# Designing an antibody Fv against a HicA-family toxin

The target is a HicA-family addiction module toxin from an Actinomycetes bacterium.

Target sequence: MVDPRFPSMKAKQLRRVIDRLGYVRARKGSGSHQTLKAPGRPTIVWAHHDGATLAPGLVHAVLCKQIGLDVEEALALLSKKGR

Starting Fv, numbered sequentially along each chain: VH: QVQLVQSGAEVKKPGSSVKVSCKASGGSSDDILIGWVRQAPGQGLEWVGSVTIVTGRTNYARKFQGRVTITADKSSNIAYMELTSLRFEDTAVYYCARYDLGEDSGPGGYTSAFLDVWGQGTTVTVSS VL: QSALTQPPSASGSPGQSVTISCTGTYNDIGKRDFVSWYQQHAGKVPKLMIFEVSKRPSGVPDRFSGSKSGNTASLTVSGLQAEDEADYYCSSLEGPYQRYVFGGGTKLTVL

The predicted pose of the binder on its target:
């Protein structure tokens, strides 16, 4: 069950949040997925086109399960004021 | 392969500013993360801050917050470090260096960062 | 901010082994494998010798080795040679703000 404070959003919007954490695109020789890396953070795989709408559960999974933020950190990043 | 070439030596008066440039050439421009490290005469290495050239995202050591501005020009692959309100103790060699983030991390593996390519250094002398 | 603590000096005779320590905290050394070691000869730029605690870049001889235990990382230089005389710096990433930190440096003298 996902915390109800997590919104749905376009993949492009979540990607901007991820970029603010310092993630950059790693070079990949093959495969259809982007590998994203940031110093001191877990490597993540990004496979969403910009126009896809991501459900709240997926937004939570990316920020809290893959990236490893706690819930309050993730929610702060999703807020303009908590940038 | 990747090379970092820095701007030339500077002599500055106390209270003024200095801006050092670092041009990255060779390799991929999409993932260049530049760190700035200084070394005062006879002293150790001191991290000043970093910039991701593609996004302009910066990170600063607390000691320099408020006096340092690190910027990047994505189109030319040049990073800049500007230090203001110069003091005699800011006399140092200022290095830029490229972070390597490692390879083959796999999903969930934590990414390191280490300085594998170093510029030649820029000597900044603060003298009245 | 945590500082990484190194002994200010170390020494050994040719052919011996010397170990240089680098002590920090759980958040900069103990938790993750982010320690690097840099060699700097007098008047030269630093050179990466060890990354990710124990890995060597291409061209670094295998007599340079790294390890850690708890919050202390170690650089061991075996089979000391005169050219190993230099300053050695450890470094790591300090969470959660991903700031880079250096140790104070160790001057290695080959006797």
């Amino acid at each position: 069950m996902v915390d109800p404070r997590f919104p749905s959003m376009k993949a492009k919007q979540l990607r901007r949040v991820i970029d603010r954490l310092g993630y950059v695109r790693a070079r990949k020789g093959s495969g259809s997925h982007q590998t994203l890396k940031a110093p001191g953070r877990p490597t993540i795989v990004w496979a969403h086109h910009d126009g896809a709408t991501l459900a709240p559960g997926l937004v939570h999974a990316v920020l809290c399960k893959q990236i490893g933020l706690d819930v309050e950190e993730a929610l702060a990043l999703l807020s303009k004021k908590g940038r | 392969q990747v090379q970092l070439v820095q701007s030339g030596a500077e002599v500055k008066k106390p209270g003024s500013s200095v801006k050092v440039s670092c041009k990255a050439s060779g390799g991929s421009s999409d993932d260049i993360l530049i760190g700035w490290v200084r070394q005062a005469p006879g002293q150790g290495l001191e991290w000043v801050g970093s910039v991701t050239i593609v996004t302009g995202r910066t990170n600063y050591a607390r000691k320099f917050q408020g006096r340092v501005t690190i910027t990047a020009d994505k189109s030319s692959n040049i990073a800049y470090m500007e230090l203001t309100s110069l003091r005699f103790e800011d006399t140092a060699v200022y290095y830029c260096a490229r972070y390597d983030l490692g390879e083959d991390s796999g999903p969930g593996g934590y990414t390191s960062a280490f300085l594998d390519v170093w510029g030649q250094g820029t000597t900044v002398t603060v003298s009245s | 901010q945590s500082a990484l603590t190194q002994p200010p000096s170390a020494s050994g005779s040719p052919g011996q082994s010397v170990t240089i320590s680098c002590t920090g905290t759980y958040n900069d050394i103990g938790k993750r494998d982010f320690v690097s070691w840099y060699q700097q000869h007098a008047g030269k730029v630093p050179k990466l010798m060890i990354f990710e605690v124990s890995k060597r870049p291409s061209g670094v001889p295998d007599r340079f080795s790294g390890s850690k235990s708890g919050n202390t990382a170690s650089l061991t230089v075996s089979g000391l040679q005169a050219e190993d005389e230099a300053d050695y710096y450890c470094s790591s990433l300090e969470g959660p703000y991903q700031r880079y930190v250096f140790g104070g440096g160790t001057k290695l003298t080959v006797l």

All structures and binding effects described here were inferred by computation, not observed in experiments.

## Mutant 1: VH Gly102Glu, VH Gly106Thr and VL Phe34Tyr

In CDR-H3, the backbone of VH Gly102 hydrogen-bonded to target Lys37, and VH Gly106 grazed target Thr43. VL Phe34, in CDR-L1, rested against target Gly40.

Replacing all three was computed to be strongly unfavorable. No reliable binding pose emerged, so the new contacts were unknown. Glycine allows backbone shapes that other residues resist, and losing two from one loop may have distorted it. The starting Fv remained the best design so far.

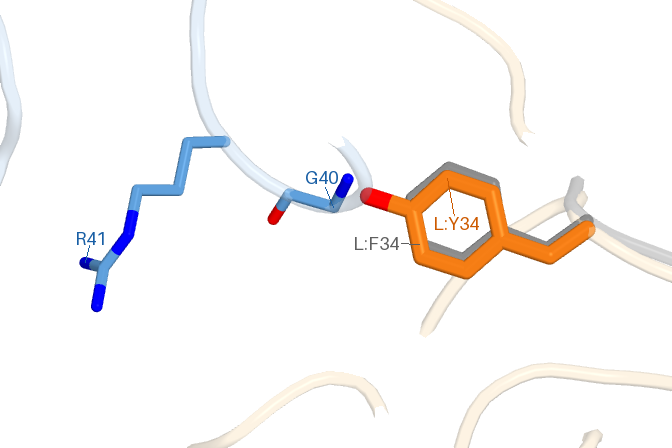
VL Phe34Tyr near target Gly40 and Arg41, laid onto the earlier design's pose, with the old side chain gray, the new one orange and target residues blue. Here and below, any dashes link polar atoms that lie close in one sampled model; only those that persist from model to model count as bonds in the text.

## Mutant 2: VH Thr52Glu and VL Phe34Asp

VH Thr52, in CDR-H2, lightly brushed target Val24, while the ring of VL Phe34 covered target Gly40.

Computed binding went down sharply, and the complex could not be placed with confidence. Both mutations put a carboxylate beside an uncharged part of the target. Shielding a charge from water without a partner is costly, which may explain the loss. Neither was kept.

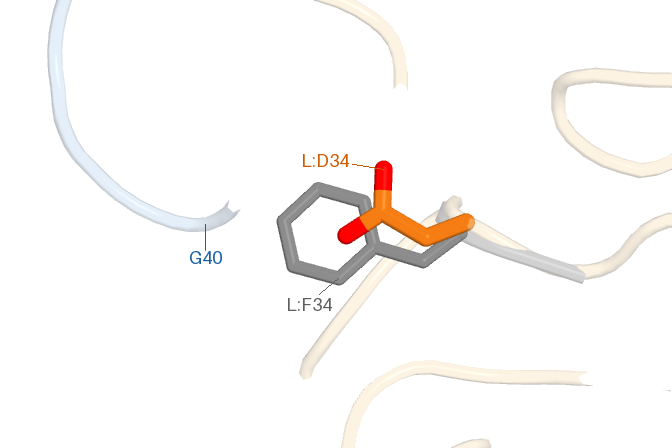
VL Phe34Asp beside target Gly40, laid onto the earlier design's pose.

## Mutant 3: VH Ser28His and VH Tyr110Lys

VH Ser28, in CDR-H1, had no lasting contact with the target. VH Tyr110, in CDR-H3, lay against target Arg41 and Pro42.

This pair was predicted to be harmful and was dropped. VH His28 stayed clear of the target, and VH Lys110 only skimmed target Gly40, Arg41 and Pro42, although VH Thr52 settled onto target Val24. Position 110 was the likelier cause: lysine lacks a flat face to lay against proline and brings positive charge near an arginine.

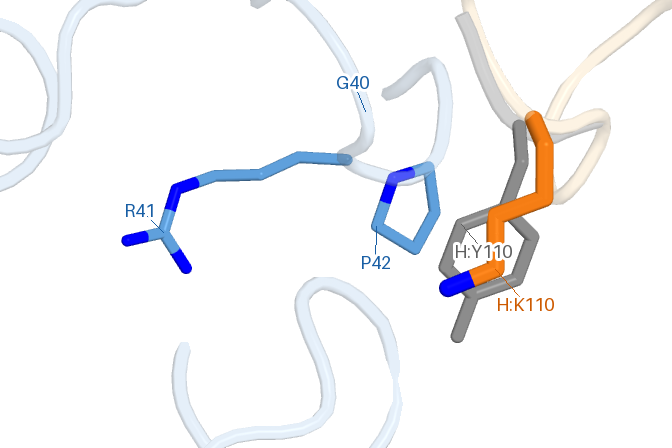
VH Tyr110Lys with target Gly40, Arg41 and Pro42.

## Mutant 4: VH Ser28Gln and VH Glu103Pro

VH Ser28 sat outside the interface, and VH Glu103, in CDR-H3, made only glancing contact with target Lys37.

The mutations were predicted to be tolerated, with essentially no change in binding. VH Gln28 remained out of contact, while the backbone of VH Pro103 hydrogen-bonded to target Lys37. Elsewhere, VH Asp31 gained contact with target Val24 and a hydrogen bond to the backbone of target Arg25. These added contacts brought no evident benefit, and the starting Fv was retained.

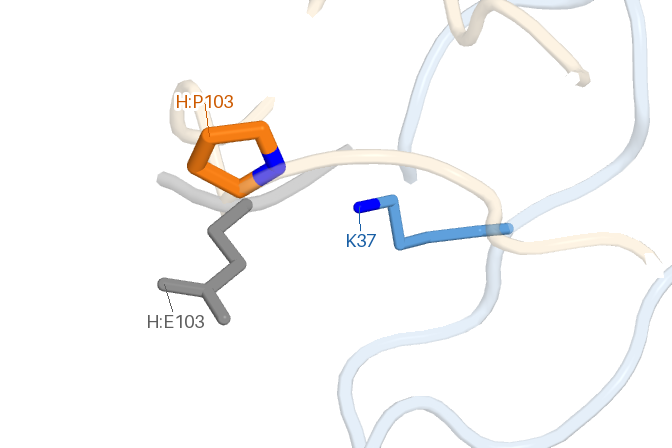
VH Glu103Pro beside target Lys37.

## Mutant 5: VH Thr52Met and VH Leu101Pro

VH Thr52 just reached target Val24. VH Leu101, in CDR-H3, nestled against target Lys37 and Pro39 and hydrogen-bonded to that lysine through its backbone.

The combination was predicted to be severely damaging, left no dependable pose and was discarded. Proline restricts the backbone and has less reach than leucine, so it may have disrupted both roles of position 101. The longer methionine could also have crowded position 52.

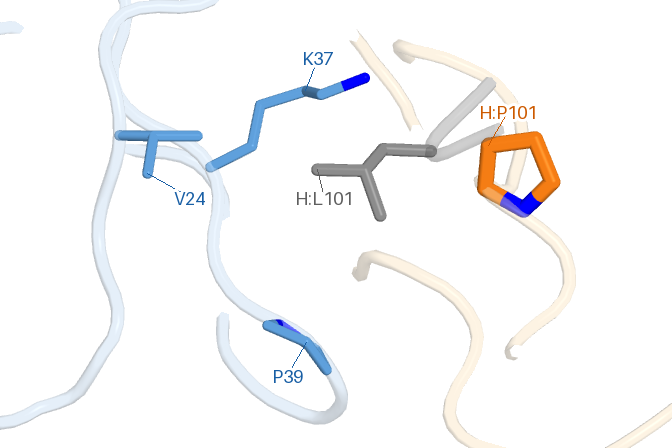
VH Leu101Pro with target Val24, Lys37 and Pro39.

## Mutant 6: VH Ser105Asp and VH Gly106Ser

Both CDR-H3 residues were marginal to the interface. VH Ser105 brushed target Lys37 and Thr43, and VH Gly106 brushed the same threonine.

Computed binding went up, making this the best design so far. VH Asp105 formed a salt bridge with target Lys37 and leaned on target Thr35, while the backbone of VH Asp104 gained a hydrogen bond to the lysine. VH Ser106 still hardly met target Thr43. The new charge pair was the most plausible source of the gain, although neither mutation was tried alone.

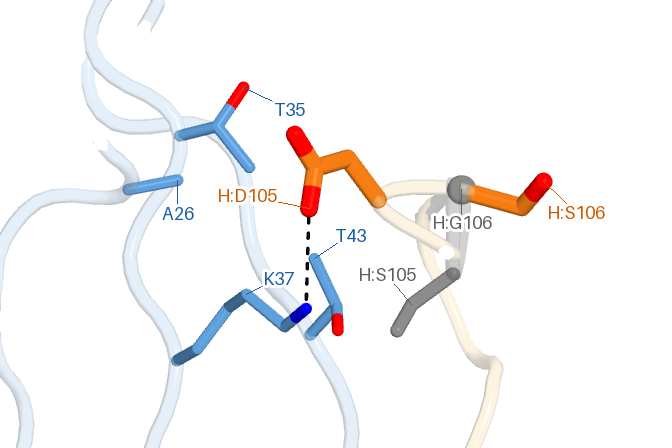
VH Ser105Asp and VH Gly106Ser with target Ala26, Thr35, Lys37 and Thr43.

## Mutant 7: VH Tyr110His and VL Phe34Tyr

Each mutation exchanged one aromatic ring for another. VH Tyr110 had lain against target Arg41 and Pro42, and VL Phe34 against target Gly40.

Together they were computed to be unfavorable and were not adopted. VH His110 kept the same neighbors, and VL Tyr34 added a hydrogen bond to the backbone of target Gly40, so the contacts did not explain the decline. Perhaps the smaller, more polar histidine ring made a poorer packing surface.

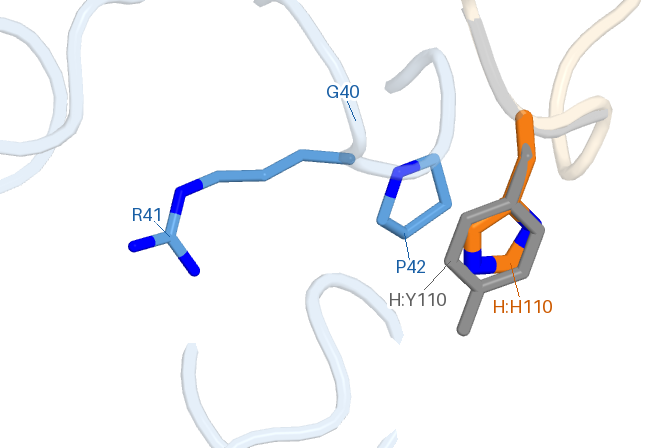
VH Tyr110His with target Gly40, Arg41 and Pro42.

## Mutant 8: VH Gly102Ser, VH Gly109Tyr and VH Thr111Phe

The backbone of VH Gly102 bonded to target Lys37, and that of VH Gly109 paired with target Thr43. VH Thr111 sat against target Lys37 and Ala38, made backbone hydrogen bonds with target Gly40 and Arg41, and also bonded to target Thr43.

Predicted to be very harmful, this mutant had no credible pose and was set aside. Backbone pairing requires the chains to approach closely, and bulky rings at 109 and 111 may have prevented that. Phenylalanine also lacks threonine's hydrogen-bonding hydroxyl.

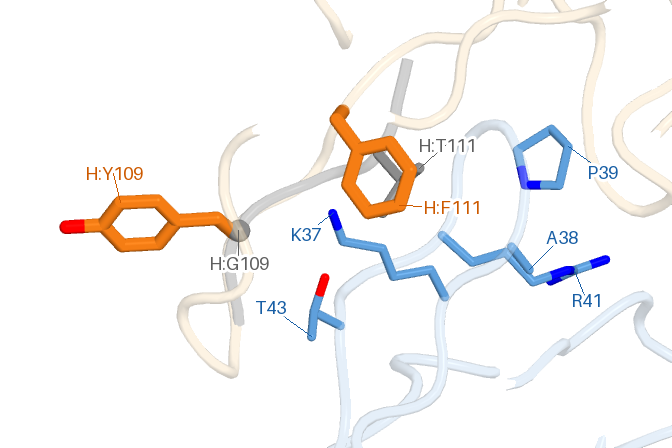
VH Thr111Phe and VH Gly109Tyr with target Lys37, Ala38, Pro39, Arg41 and Thr43.

## Mutant 9: VH Tyr110Gly and VL Gln98Glu

VH Tyr110 covered target Arg41 and Pro42. VL Gln98, in CDR-L3, touched target Pro39, Gly40 and Arg41 and hydrogen-bonded to the arginine.

Computed binding went down, so the design from mutant 6 stood. VH Gly110 retained only a faint contact with target Arg41. VL Glu98 stayed against target Pro39 and Gly40 but lost the arginine instead of forming a salt bridge with it. The decline probably reflected this weaker hold from both chains, and it showed that a nearby opposite charge need not pair.

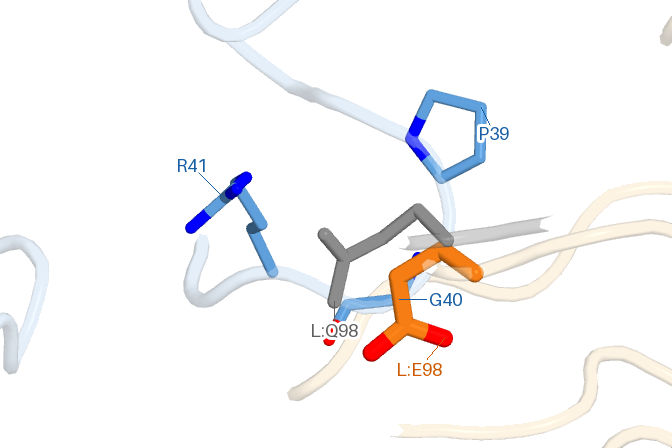
VL Gln98Glu with target Pro39, Gly40 and Arg41.

## Mutant 10: VH Leu33Ile and VL Leu93Ile

VH Leu33, in CDR-H1, and VL Leu93, in CDR-L3, both pressed against target Pro39.

The two swaps were predicted to be advantageous and gave the new best design so far. Both isoleucines kept the proline contact, with VH Ile33 also reaching target Val24 and VL Ile93 reaching target Gly40. VH Tyr99 joined the packing around the proline, while VL Gln98 lost its hydrogen bond to target Arg41. Moving the side-chain branch nearer the backbone apparently improved the nonpolar fit without adding bulk.

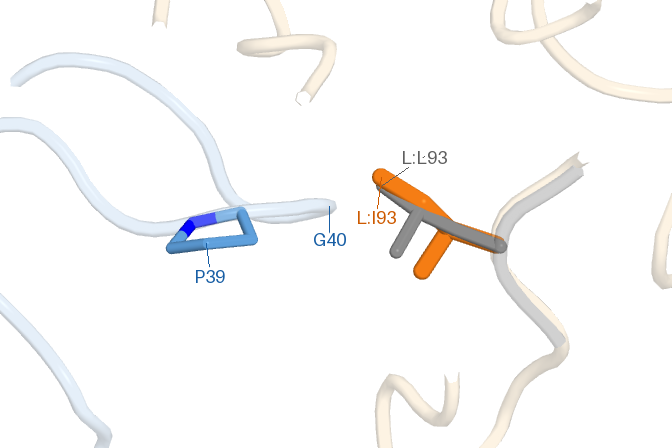
VL Leu93Ile with target Pro39 and Gly40.

## Mutant 11: VH Ile33Ala, VH Leu101Ser and VH Gly108Leu

VH Ile33 spanned target Val24 and Pro39. VH Leu101 engaged target Lys37 and Pro39, and VH Gly108 paired its backbone with that of target Thr43.

This set was computed to be highly unfavorable and was rejected. With no trustworthy pose, the cause was uncertain. Alanine and serine would strip nonpolar surface from around the target proline, while leucine might obstruct the close approach at 108.

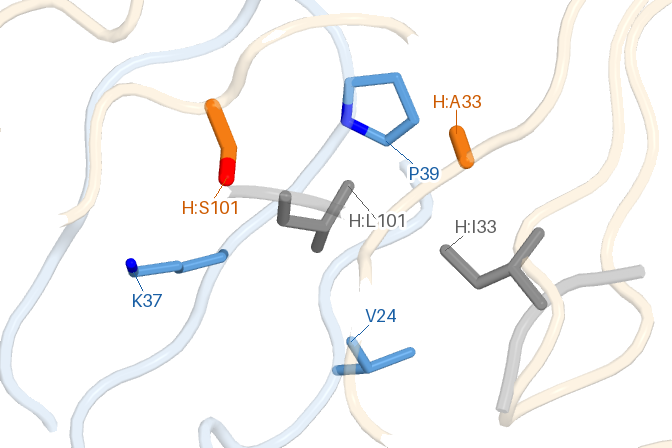
VH Leu101Ser and VH Ile33Ala with target Val24, Lys37 and Pro39.

## Mutant 12: VH Leu101Ile and VH Tyr110Glu

VH Leu101 bridged target Lys37 and Pro39, and VH Tyr110 rested on target Arg41 and Pro42.

Computed binding fell steeply, and neither mutation was carried forward. VH Ile101 preserved the packing and backbone bond to target Lys37 but no longer met target Pro39. VH Glu110 merely grazed target Gly40, Arg41 and Pro42. Either loss could have mattered. Because lysine, glycine and glutamate had all loosened the contact at 110, that site seemed to depend on a ring more than on charge.

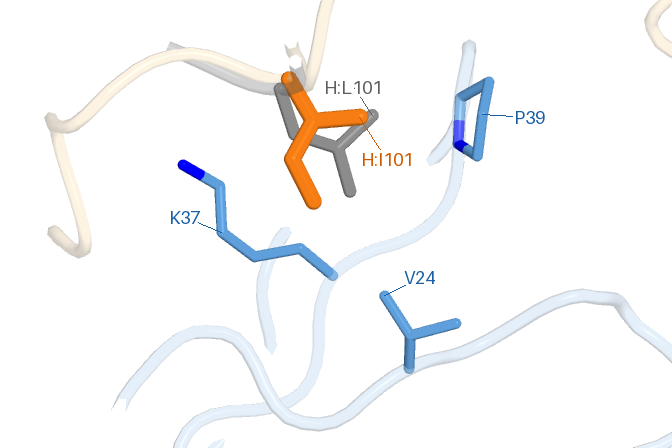
VH Leu101Ile with target Val24, Lys37 and Pro39.

## Mutant 13: VH Asp30Ser and VH Ser112Arg

VH Asp30, in CDR-H1, lay at the fringe of target Ala26 and Arg27. VH Ser112, in CDR-H3, scarcely touched target Pro39.

The pair was predicted to be damaging, leaving mutant 10 as the best design so far. VH Arg112 found no consistent target partner, and VH Ser30 moved against target Ala26. VH Ser29, Asp31 and Thr111 gained hydrogen bonds to the backbones of target Lys28, Arg25 and Arg41, respectively. Those contacts did not account for the loss. One possibility was that both mutations made the Fv more positive near a surface rich in lysine and arginine.

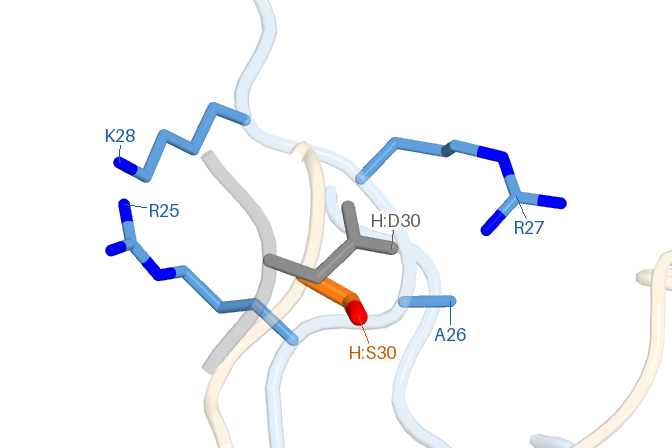
VH Asp30Ser with target Arg25, Ala26, Arg27 and Lys28.

## Mutant 14: VH Thr52Val, VH Arg57Ala and VL Phe34Tyr

By now VH Thr52 sat firmly against target Val24. VH Arg57, also in CDR-H2, touched target Arg20 and Gly22 and hydrogen-bonded to the backbone of that arginine. VL Phe34 covered target Gly40.

These mutations were predicted to be helpful, and all three entered the best design so far. VH Val52 contacted both target Gly22 and Val24. VH Ala57 gave up the hydrogen bond and the glycine contact but still met target Arg20. VL Tyr34 added a bond to the backbone of target Gly40.

Valine offered a nonpolar version of threonine's shape, and alanine may have relieved repulsion between arginines. The tyrosine's share was unclear, since it had also appeared in mutants 1 and 7, which fared poorly.

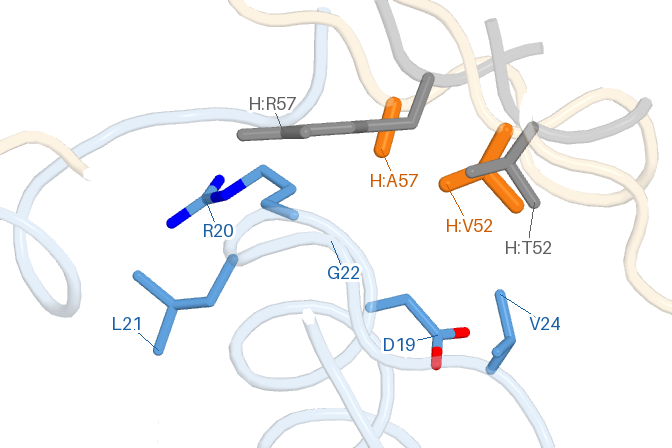
VH Arg57Ala and VH Thr52Val with target Asp19, Arg20, Leu21, Gly22 and Val24.

## Mutant 15: VH Gly108Ala and VH Tyr110Phe

VH Gly108 made a backbone hydrogen bond with target Thr43, and VH Tyr110 lay across target Arg41 and Pro42.

The changes were predicted to be harmless but offered no gain, so they were not kept. VH Ala108 and Phe110 preserved those contacts, although VH Asp31 lost a salt bridge with target Arg25. Position 108 apparently had room for a methyl group, and the hydroxyl at 110 seemed dispensable as long as the benzene ring remained.

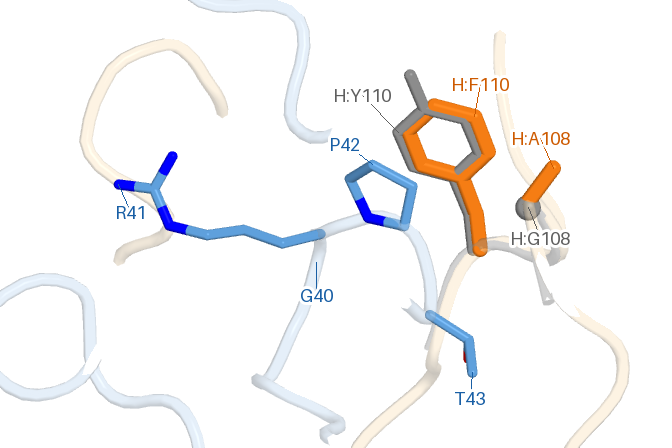
VH Tyr110Phe and VH Gly108Ala with target Gly40, Arg41, Pro42 and Thr43.

## The final design and what the target favors

Mutant 14 was the best design overall, with a confidently modelled interface and much better predicted binding than the starting Fv. It carried VH Leu33Ile, Thr52Val, Arg57Ala, Ser105Asp and Gly106Ser, together with VL Phe34Tyr and Leu93Ile.

Final Fv: VH: QVQLVQSGAEVKKPGSSVKVSCKASGGSSDDIIIGWVRQAPGQGLEWVGSVVIVTGATNYARKFQGRVTITADKSSNIAYMELTSLRFEDTAVYYCARYDLGEDDSPGGYTSAFLDVWGQGTTVTVSS VL: QSALTQPPSASGSPGQSVTISCTGTYNDIGKRDYVSWYQQHAGKVPKLMIFEVSKRPSGVPDRFSGSKSGNTASLTVSGLQAEDEADYYCSSIEGPYQRYVFGGGTKLTVL

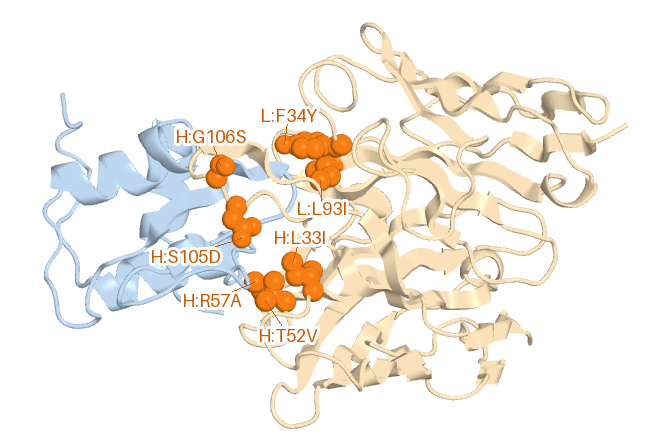
The whole final complex, with the target pale blue, the binder pale orange and side chains that differ from the start shown as orange spheres.

The predictions favor a well-fitted nonpolar pocket around target Pro39 and Gly40, built from VH Ile33, Tyr99, Leu101 and Ala113 with VL Ile93 and Tyr34. Beside it, they favor valine at VH 52 against target Val24, and alanine at VH 57 against target Arg20.

In CDR-H3, they favor small residues at VH 108 and 109 and threonine at 111, preserving backbone pairing with target Gly40, Arg41 and Thr43. Tyrosine or phenylalanine at VH 110 suits target Arg41 and Pro42. Target Lys37 is held by the backbone of VH 101, 102 and 104 and by an aspartate at 105, while VH Asp31 pairs with target Arg25.

Because the mutations came in groups, individual effects remain inferences. With that limit, the predictions argue against replacing VH Leu101 or Gly102, crowding the backbone pairing, or losing the benzene ring at VH 110. They also disfavor adding positive charge near this basic surface, or placing carboxylates against its uncharged patches.